Student: The target is bacterial 7,8-dihydroneopterin aldolase.

Target sequence: MSPRSKLYTSPPVAPMADAENRLRHVFVRDLVLHARIGVYDHEKVGHQRIRLNLDLSVRESAGDLGDRLENVVCYETVLNRVRALALEGHVNLVETLAERIADACLEDSRVRRAQVRVEKLDVFPDAESVGVTIERLNPFG

Starting nanobody: QLQLVESGGGLVQAGGSMRLSCAASRNIKKFAVGWHRQAPGKQRELVAKIFLSIIKYADSVKGRFTISRDNTKNTVYLQMNSLKVEDTAVYYCAATKSYTLQQYWGQGTQVTVSS

A model of the two together, with the target as the first chain:
Amino acid sequence: MSPRSKLYTSPPVAPMADAENRLRHVFVRDLVLHARIGVYDHEKVGHQRIRLNLDLSVRESAGDLGDRLENVVCYETVLNRVRALALEGHVNLVETLAERIADACLEDSRVRRAQVRVEKLDVFPDAESVGVTIERLNPFG
Amino acid sequence: QLQLVESGGGLVQAGGSMRLSCAASRNIKKFAVGWHRQAPGKQRELVAKIFLSIIKYADSVKGRFTISRDNTKNTVYLQMNSLKVEDTAVYYCAATKSYTLQQYWGQGTQVTVSS
Repeated sequence: MSPRSKLYTSPPVAPMADAENRLRHVFVRDLVLHARIGVYDHEKVGHQRIRLNLDLSVRESAGDLGDRLENVVCYETVLNRVRALALEGHVNLVETLAERIADACLEDSRVRRAQVRVEKLDVFPDAESVGVTIERLNPFG
Repeated sequence: QLQLVESGGGLVQAGGSMRLSCAASRNIKKFAVGWHRQAPGKQRELVAKIFLSIIKYADSVKGRFTISRDNTKNTVYLQMNSLKVEDTAVYYCAATKSYTLQQYWGQGTQVTVSS
């Protein structure tokens, strides 16, 4: 048994949905957009297809939802913000876009955790996609 | 590593105003940054915090204190107006990282409100 393996353990990854902790999973699956992204000169003059996947862990309201939109995190509002971020000028790295998207999701304090996947679809003919997945936690309490 | 340095504390008369500053050693956009205070014999309590566009205040300071952030200077401010003797405490800057929730604390600055 290695003593070093006991000193540095990662925190457990909390589930996206968790009834005990009143967490709901809100998601956007396979949103495809045309964005200006990449570091190479040929990427700076045109658009590429990107695919976005969002997974949010969201604090539920304490009471009855009452079939009311204001009591939940609205995925349409999230989508509109994401579209705006992806289409604002040029971004060099998929990591940067993913970070901006995660930050935008965390501006709602009910969002406790955001996982964001950004894929470039047109980079290699023999790969379906390349990209990143990141996770960010809401430090606001 | 993140270092936080508070400044701006001192002695002020009740009813007066004071502005605290918390200078960070690097960019703080990815952090929730806030102010806590601890009066003698009491537990440390949250005063105000800011993350992105989200701000929260303790009920005891709402309407009197304002937290703000200047990301270009890596600095968070606490404007304290209408000060009361009960506001006397050591004020600490604290930051929590979005990535890991790791917390960082400053050394504190004394605020003393005299009647």

Every structure and binding outcome here is a computed prediction, not a measurement.

True or false: with L101F, the nanobody is predicted to bind less well than the starting design.

Tutor: True, far less well. Binder L101 rests against the target's L137 and P139, but with phenylalanine no reliable binding pose emerges. The larger, rigid ring probably fits poorly there.

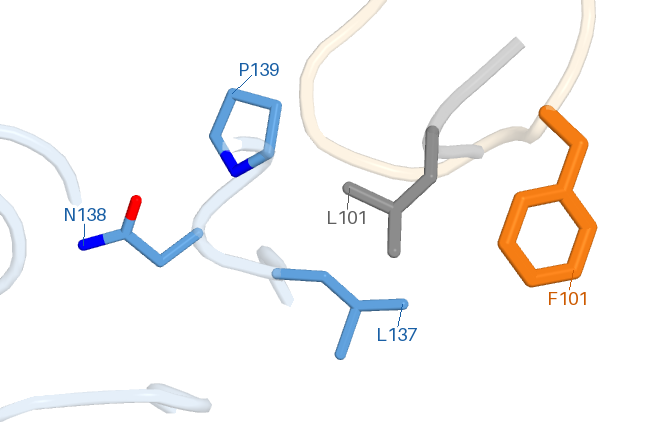
L101F beside target L137, N138 and P139, with the old side chain gray, the new one orange and target residues blue. Here and below, any dashes link polar atoms that lie close in one sampled model; the text goes by what most predictions agree on, which may be fewer bonds.

Student: Does the F51Q variant show enhanced predicted affinity over the incumbent, our best design so far?

Tutor: No, greatly diminished. In CDR2, F51 spans the target's L106, P139 and F140. With glutamine the complex becomes uncertain, suggesting that a polar amide cannot replace the ring on this hydrophobic patch.

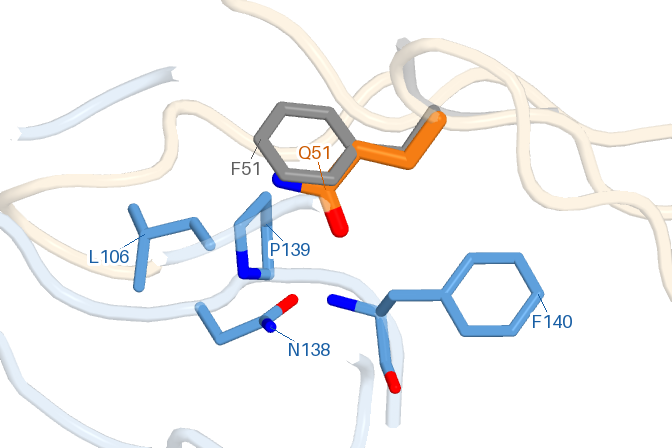
F51Q, overlaid on the earlier pose, with target L106, P139 and F140.

Student: Is S98A likely to be harmful to binding?

Tutor: No, likely neutral. Alanine loses the serine hydroxyl's hydrogen bond to target L137, but keeps the backbone-to-backbone bond with that residue and the contact with target P139. The hydroxyl seems dispensable, though a tie leaves the incumbent in place.

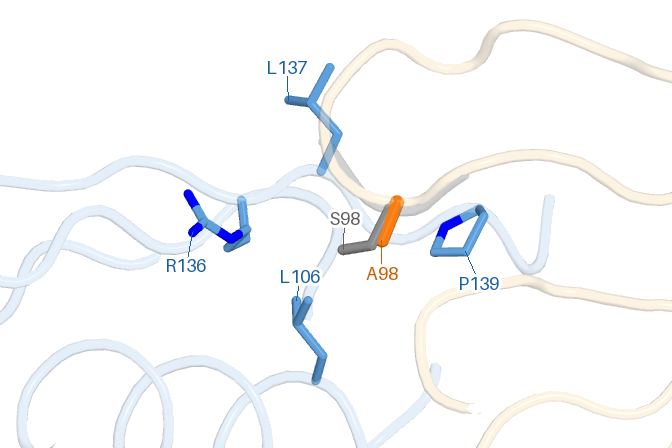
S98A with target L137 and P139.

Student: True or false: I50N weakens predicted binding.

Tutor: False; it is expected to bind about as well. Isoleucine and asparagine both only graze target F140, so there is apparently little to lose.

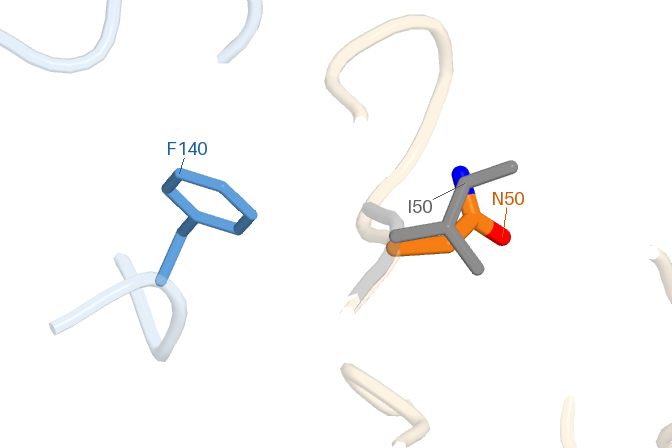
I50N near target F140.

Student: Does K49H enhance the modelled affinity?

Tutor: No, it drops sharply. Binder K49 lies against target F140, whereas the histidine variant cannot be placed with confidence. Lysine's aliphatic stretch may offer a surface that the polar imidazole ring cannot match.

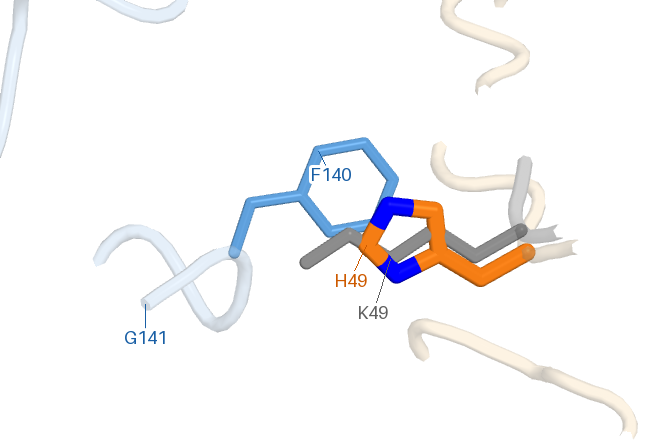
K49H with target F140 and G141.

Student: Is Y99E likely to harm binding?

Tutor: No, likely beneficial. In CDR3, Y99 touches and hydrogen-bonds to target R136. Glutamate keeps the contact and forms a salt bridge, and that charge pairing plausibly explains the gain, even though binder K30 loses its bridge to the target's own E99. This variant becomes the incumbent.

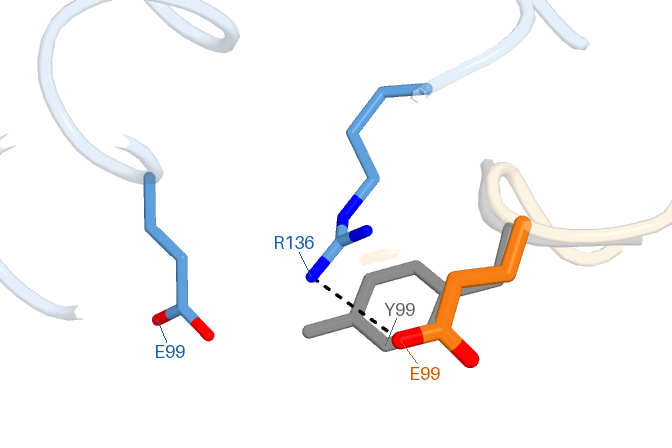
Binder substitution Y99E with target E99 and R136.

Student: True or false: with I54M, the binder is no longer expected to bind as well as the incumbent.

Tutor: False; it is predicted to bind better, so I54M is carried forward. Both side chains touch the target's E107, S109 and F140, but flexible, unbranched methionine may settle against them more comfortably. The salt bridge between binder K30 and target E99 also returns, which could contribute.

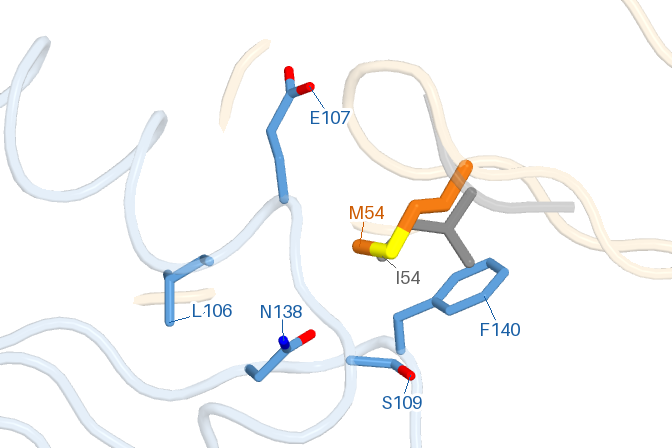
I54M with target E107, S109 and F140.

Student: Does the L52D variant show higher computed affinity than the incumbent?

Tutor: No, far lower. Binder L52 sits on a target helix, against D103, L106 and E107, and aspartate leaves no trustworthy pose. It probably costs hydrophobic packing while putting a negative charge beside two acidic residues.

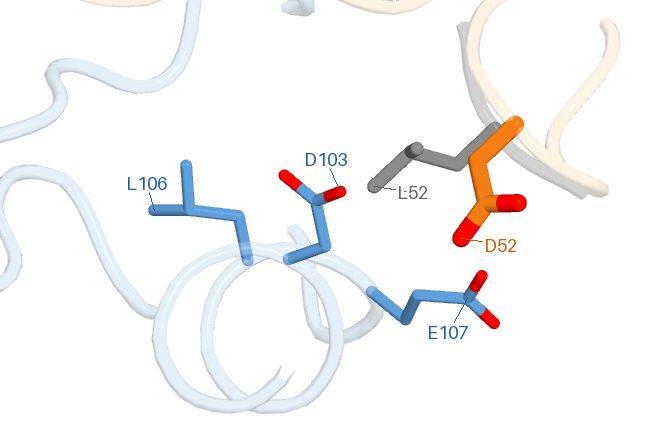
L52D, overlaid on the earlier pose, with target D103, L106 and E107.

Student: Is T100N likely to hurt binding?

Tutor: No, likely neutral. Threonine and asparagine each just brush target L137, so this exchange of small polar residues changes little at the interface.

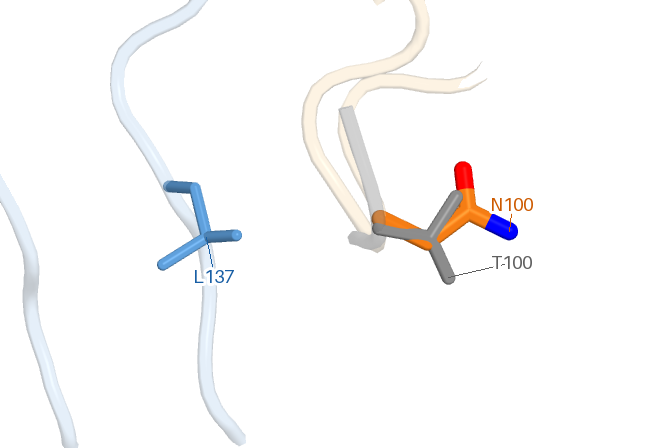
T100N near target L137.

Student: True or false: L52R is predicted to bind less well than the incumbent.

Tutor: True, by a wide margin. Arginine still touches target D103 and E107, and even forms a salt bridge with D103. However, it gives up leucine's contact with target L106, and binder F51 loses L106 too. The new charge pair apparently cannot make up for the disturbed hydrophobic packing.

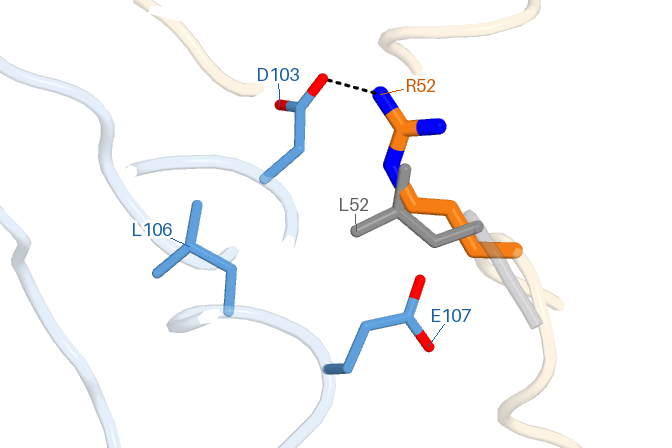
L52R with target D103, L106 and E107.

Student: Does K49I give enhanced predicted affinity?

Tutor: No, comparable. Isoleucine leans on target F140 as lysine does. Taken with the histidine result, this suggests that an aliphatic surface matters more here than a positive charge.

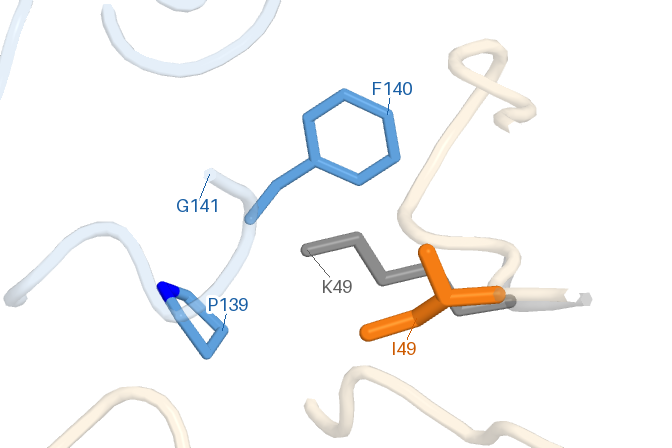
K49I with target P139, F140 and G141.

Student: Is I50W likely to be harmful?

Tutor: No, likely neutral. The faint contact with target F140 disappears, and tryptophan finds no stable partner on the target. Elsewhere, binder S53 gains a backbone hydrogen bond to target E107 while binder S98 loses contact with target P139, changes that may offset each other.

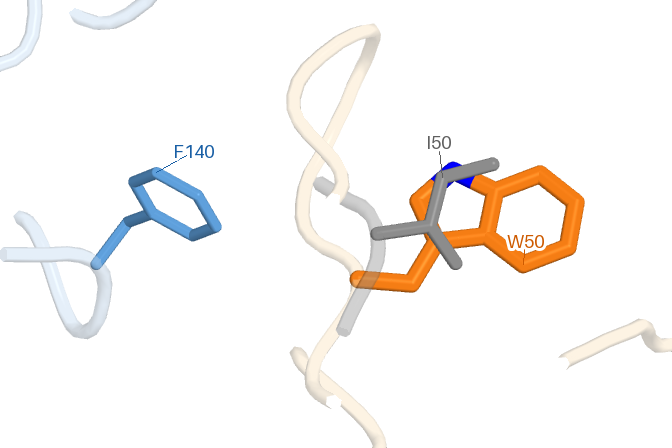
I50W near target F140.

Student: True or false: with K97S, predicted binding falls below the incumbent's.

Tutor: False; it improves, and K97S joins Y99E and I54M in the incumbent. Lysine has no consistent target contact, serine only skims target P139, and binder S98 loses its side-chain hydrogen bond to target L137. These contacts do not explain the gain.

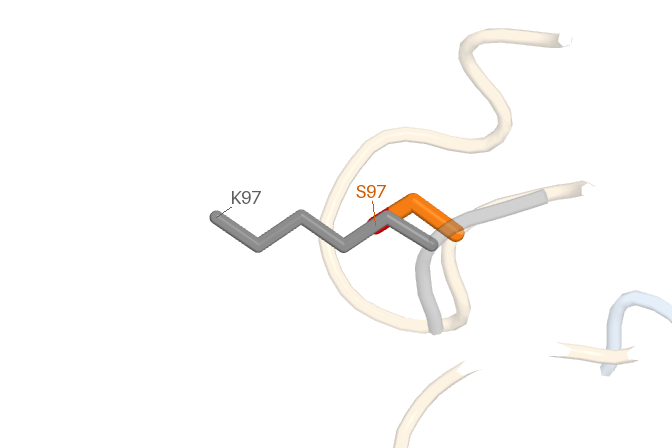
K97S, with no target residue close enough to be drawn.

Student: Does the S98W variant show enhanced modelled affinity?

Tutor: No, greatly diminished. Tryptophan keeps serine's backbone bond to target L137 and its contact with P139, and also reaches the target's A102, D103, L106 and R136. Yet binder F51 comes away from L106, as it does with L52R. The bulky indole may crowd out packing that is worth more than what it adds.

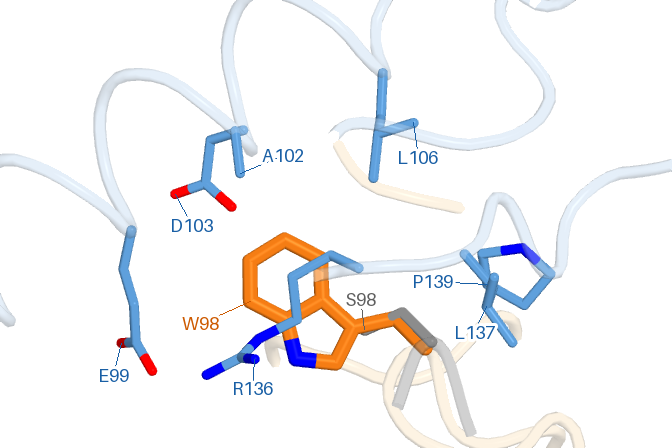
S98W with target A102, D103, L106, R136, L137 and P139.

Student: Is L52I likely to impair binding?

Tutor: No, likely neutral. Isoleucine stays against target D103 and E107 but no longer reaches L106, which binder F51 still covers. Given the aspartate and arginine results, binder position 52 seems to need a moderately sized nonpolar side chain more than its own contact with L106.

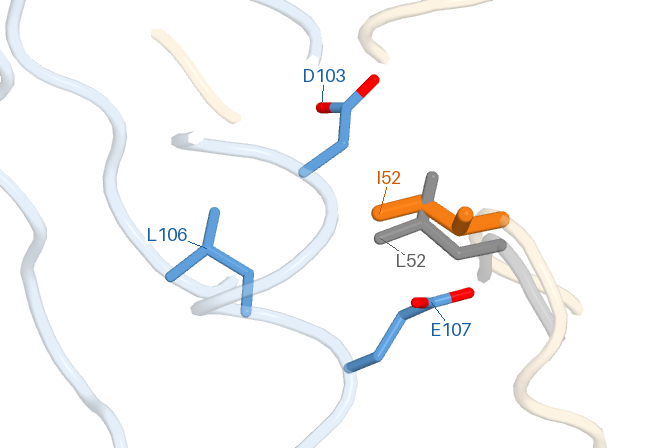
L52I with target D103, L106 and E107.

Student: True or false: I50T is expected to weaken binding.

Tutor: False; the prediction is about the same. Threonine is smaller and more polar than isoleucine, but both make only glancing contact with target F140.

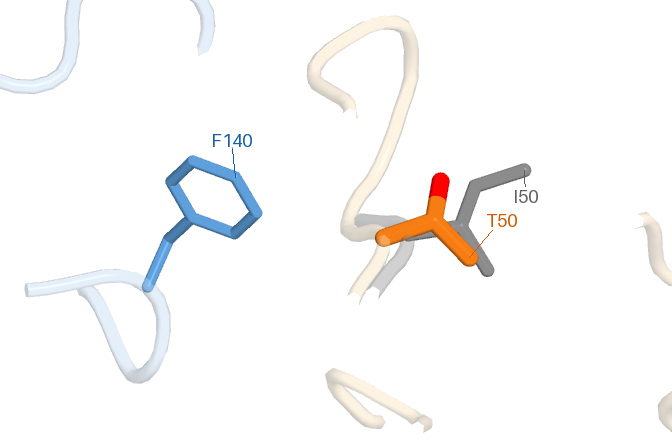
I50T near target F140.

Student: Does I50F raise the computed affinity?

Tutor: No, it is comparable. Like isoleucine, phenylalanine scarcely reaches target F140. With asparagine, tryptophan and threonine also tolerated, this side chain appears to contribute little to the interface.

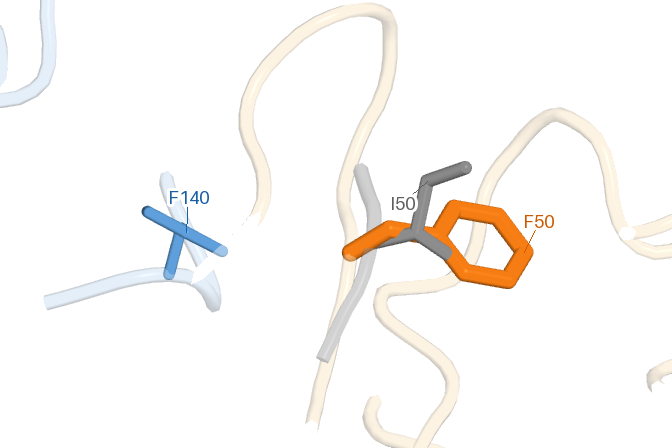
I50F near target F140.

Student: Is K29N likely to be harmful to binding?

Tutor: No, likely neutral. In CDR1, K29 has only marginal contact with target D103, and asparagine has no lasting contact at all. The lysine forms no salt bridge there, which may be why its charge is not missed.

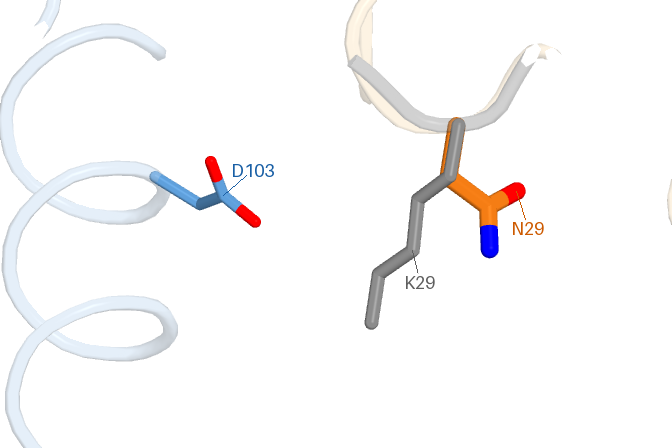
K29N near target D103.

Student: Which design ranks best overall?

Tutor: The one carrying I54M, K97S and Y99E. Its predicted binding is far better than the starting design's, and its interface is modelled with confidence.

Final sequence: QLQLVESGGGLVQAGGSMRLSCAASRNIKKFAVGWHRQAPGKQRELVAKIFLSMIKYADSVKGRFTISRDNTKNTVYLQMNSLKVEDTAVYYCAATSSETLQQYWGQGTQVTVSS

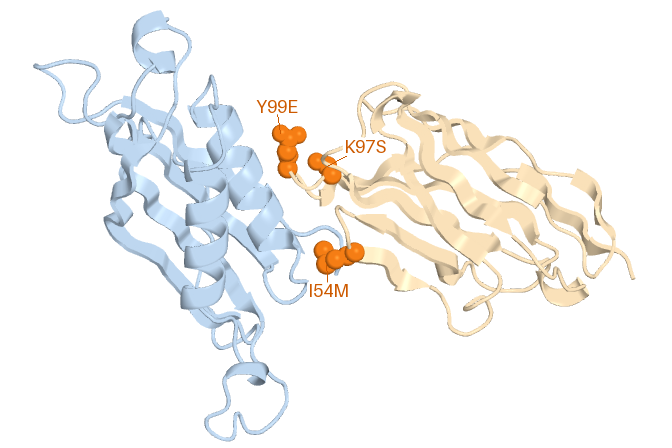
The whole final complex, with the target pale blue, the binder pale orange and the side chains changed by I54M, K97S and Y99E as orange spheres.

Student: What does this target want from a binder?

Tutor: The predictions favor closely fitted nonpolar cover over the target's L106, L137, P139 and F140. On the binder, that means an aromatic F51, leucine at 101, leucine or isoleucine at 52, methionine over isoleucine at 54, and an aliphatic surface at 49, from lysine or isoleucine. Binder A32, T96 and K56 also touch this patch, though no variant tests them.

In CDR3, they favor a small residue at 98 whose backbone pairs with target L137, glutamate at 99 facing target R136, and serine over lysine at 97 for reasons that remain unclear. Binder positions 29, 50 and 100 tolerate the substitutions tried.

They disfavor glutamine at binder position 51, histidine at 49, charge of either sign at 52, and bulky rings at 98 or 101. Added contacts look like a poor trade when they pull binder F51 away from target L106.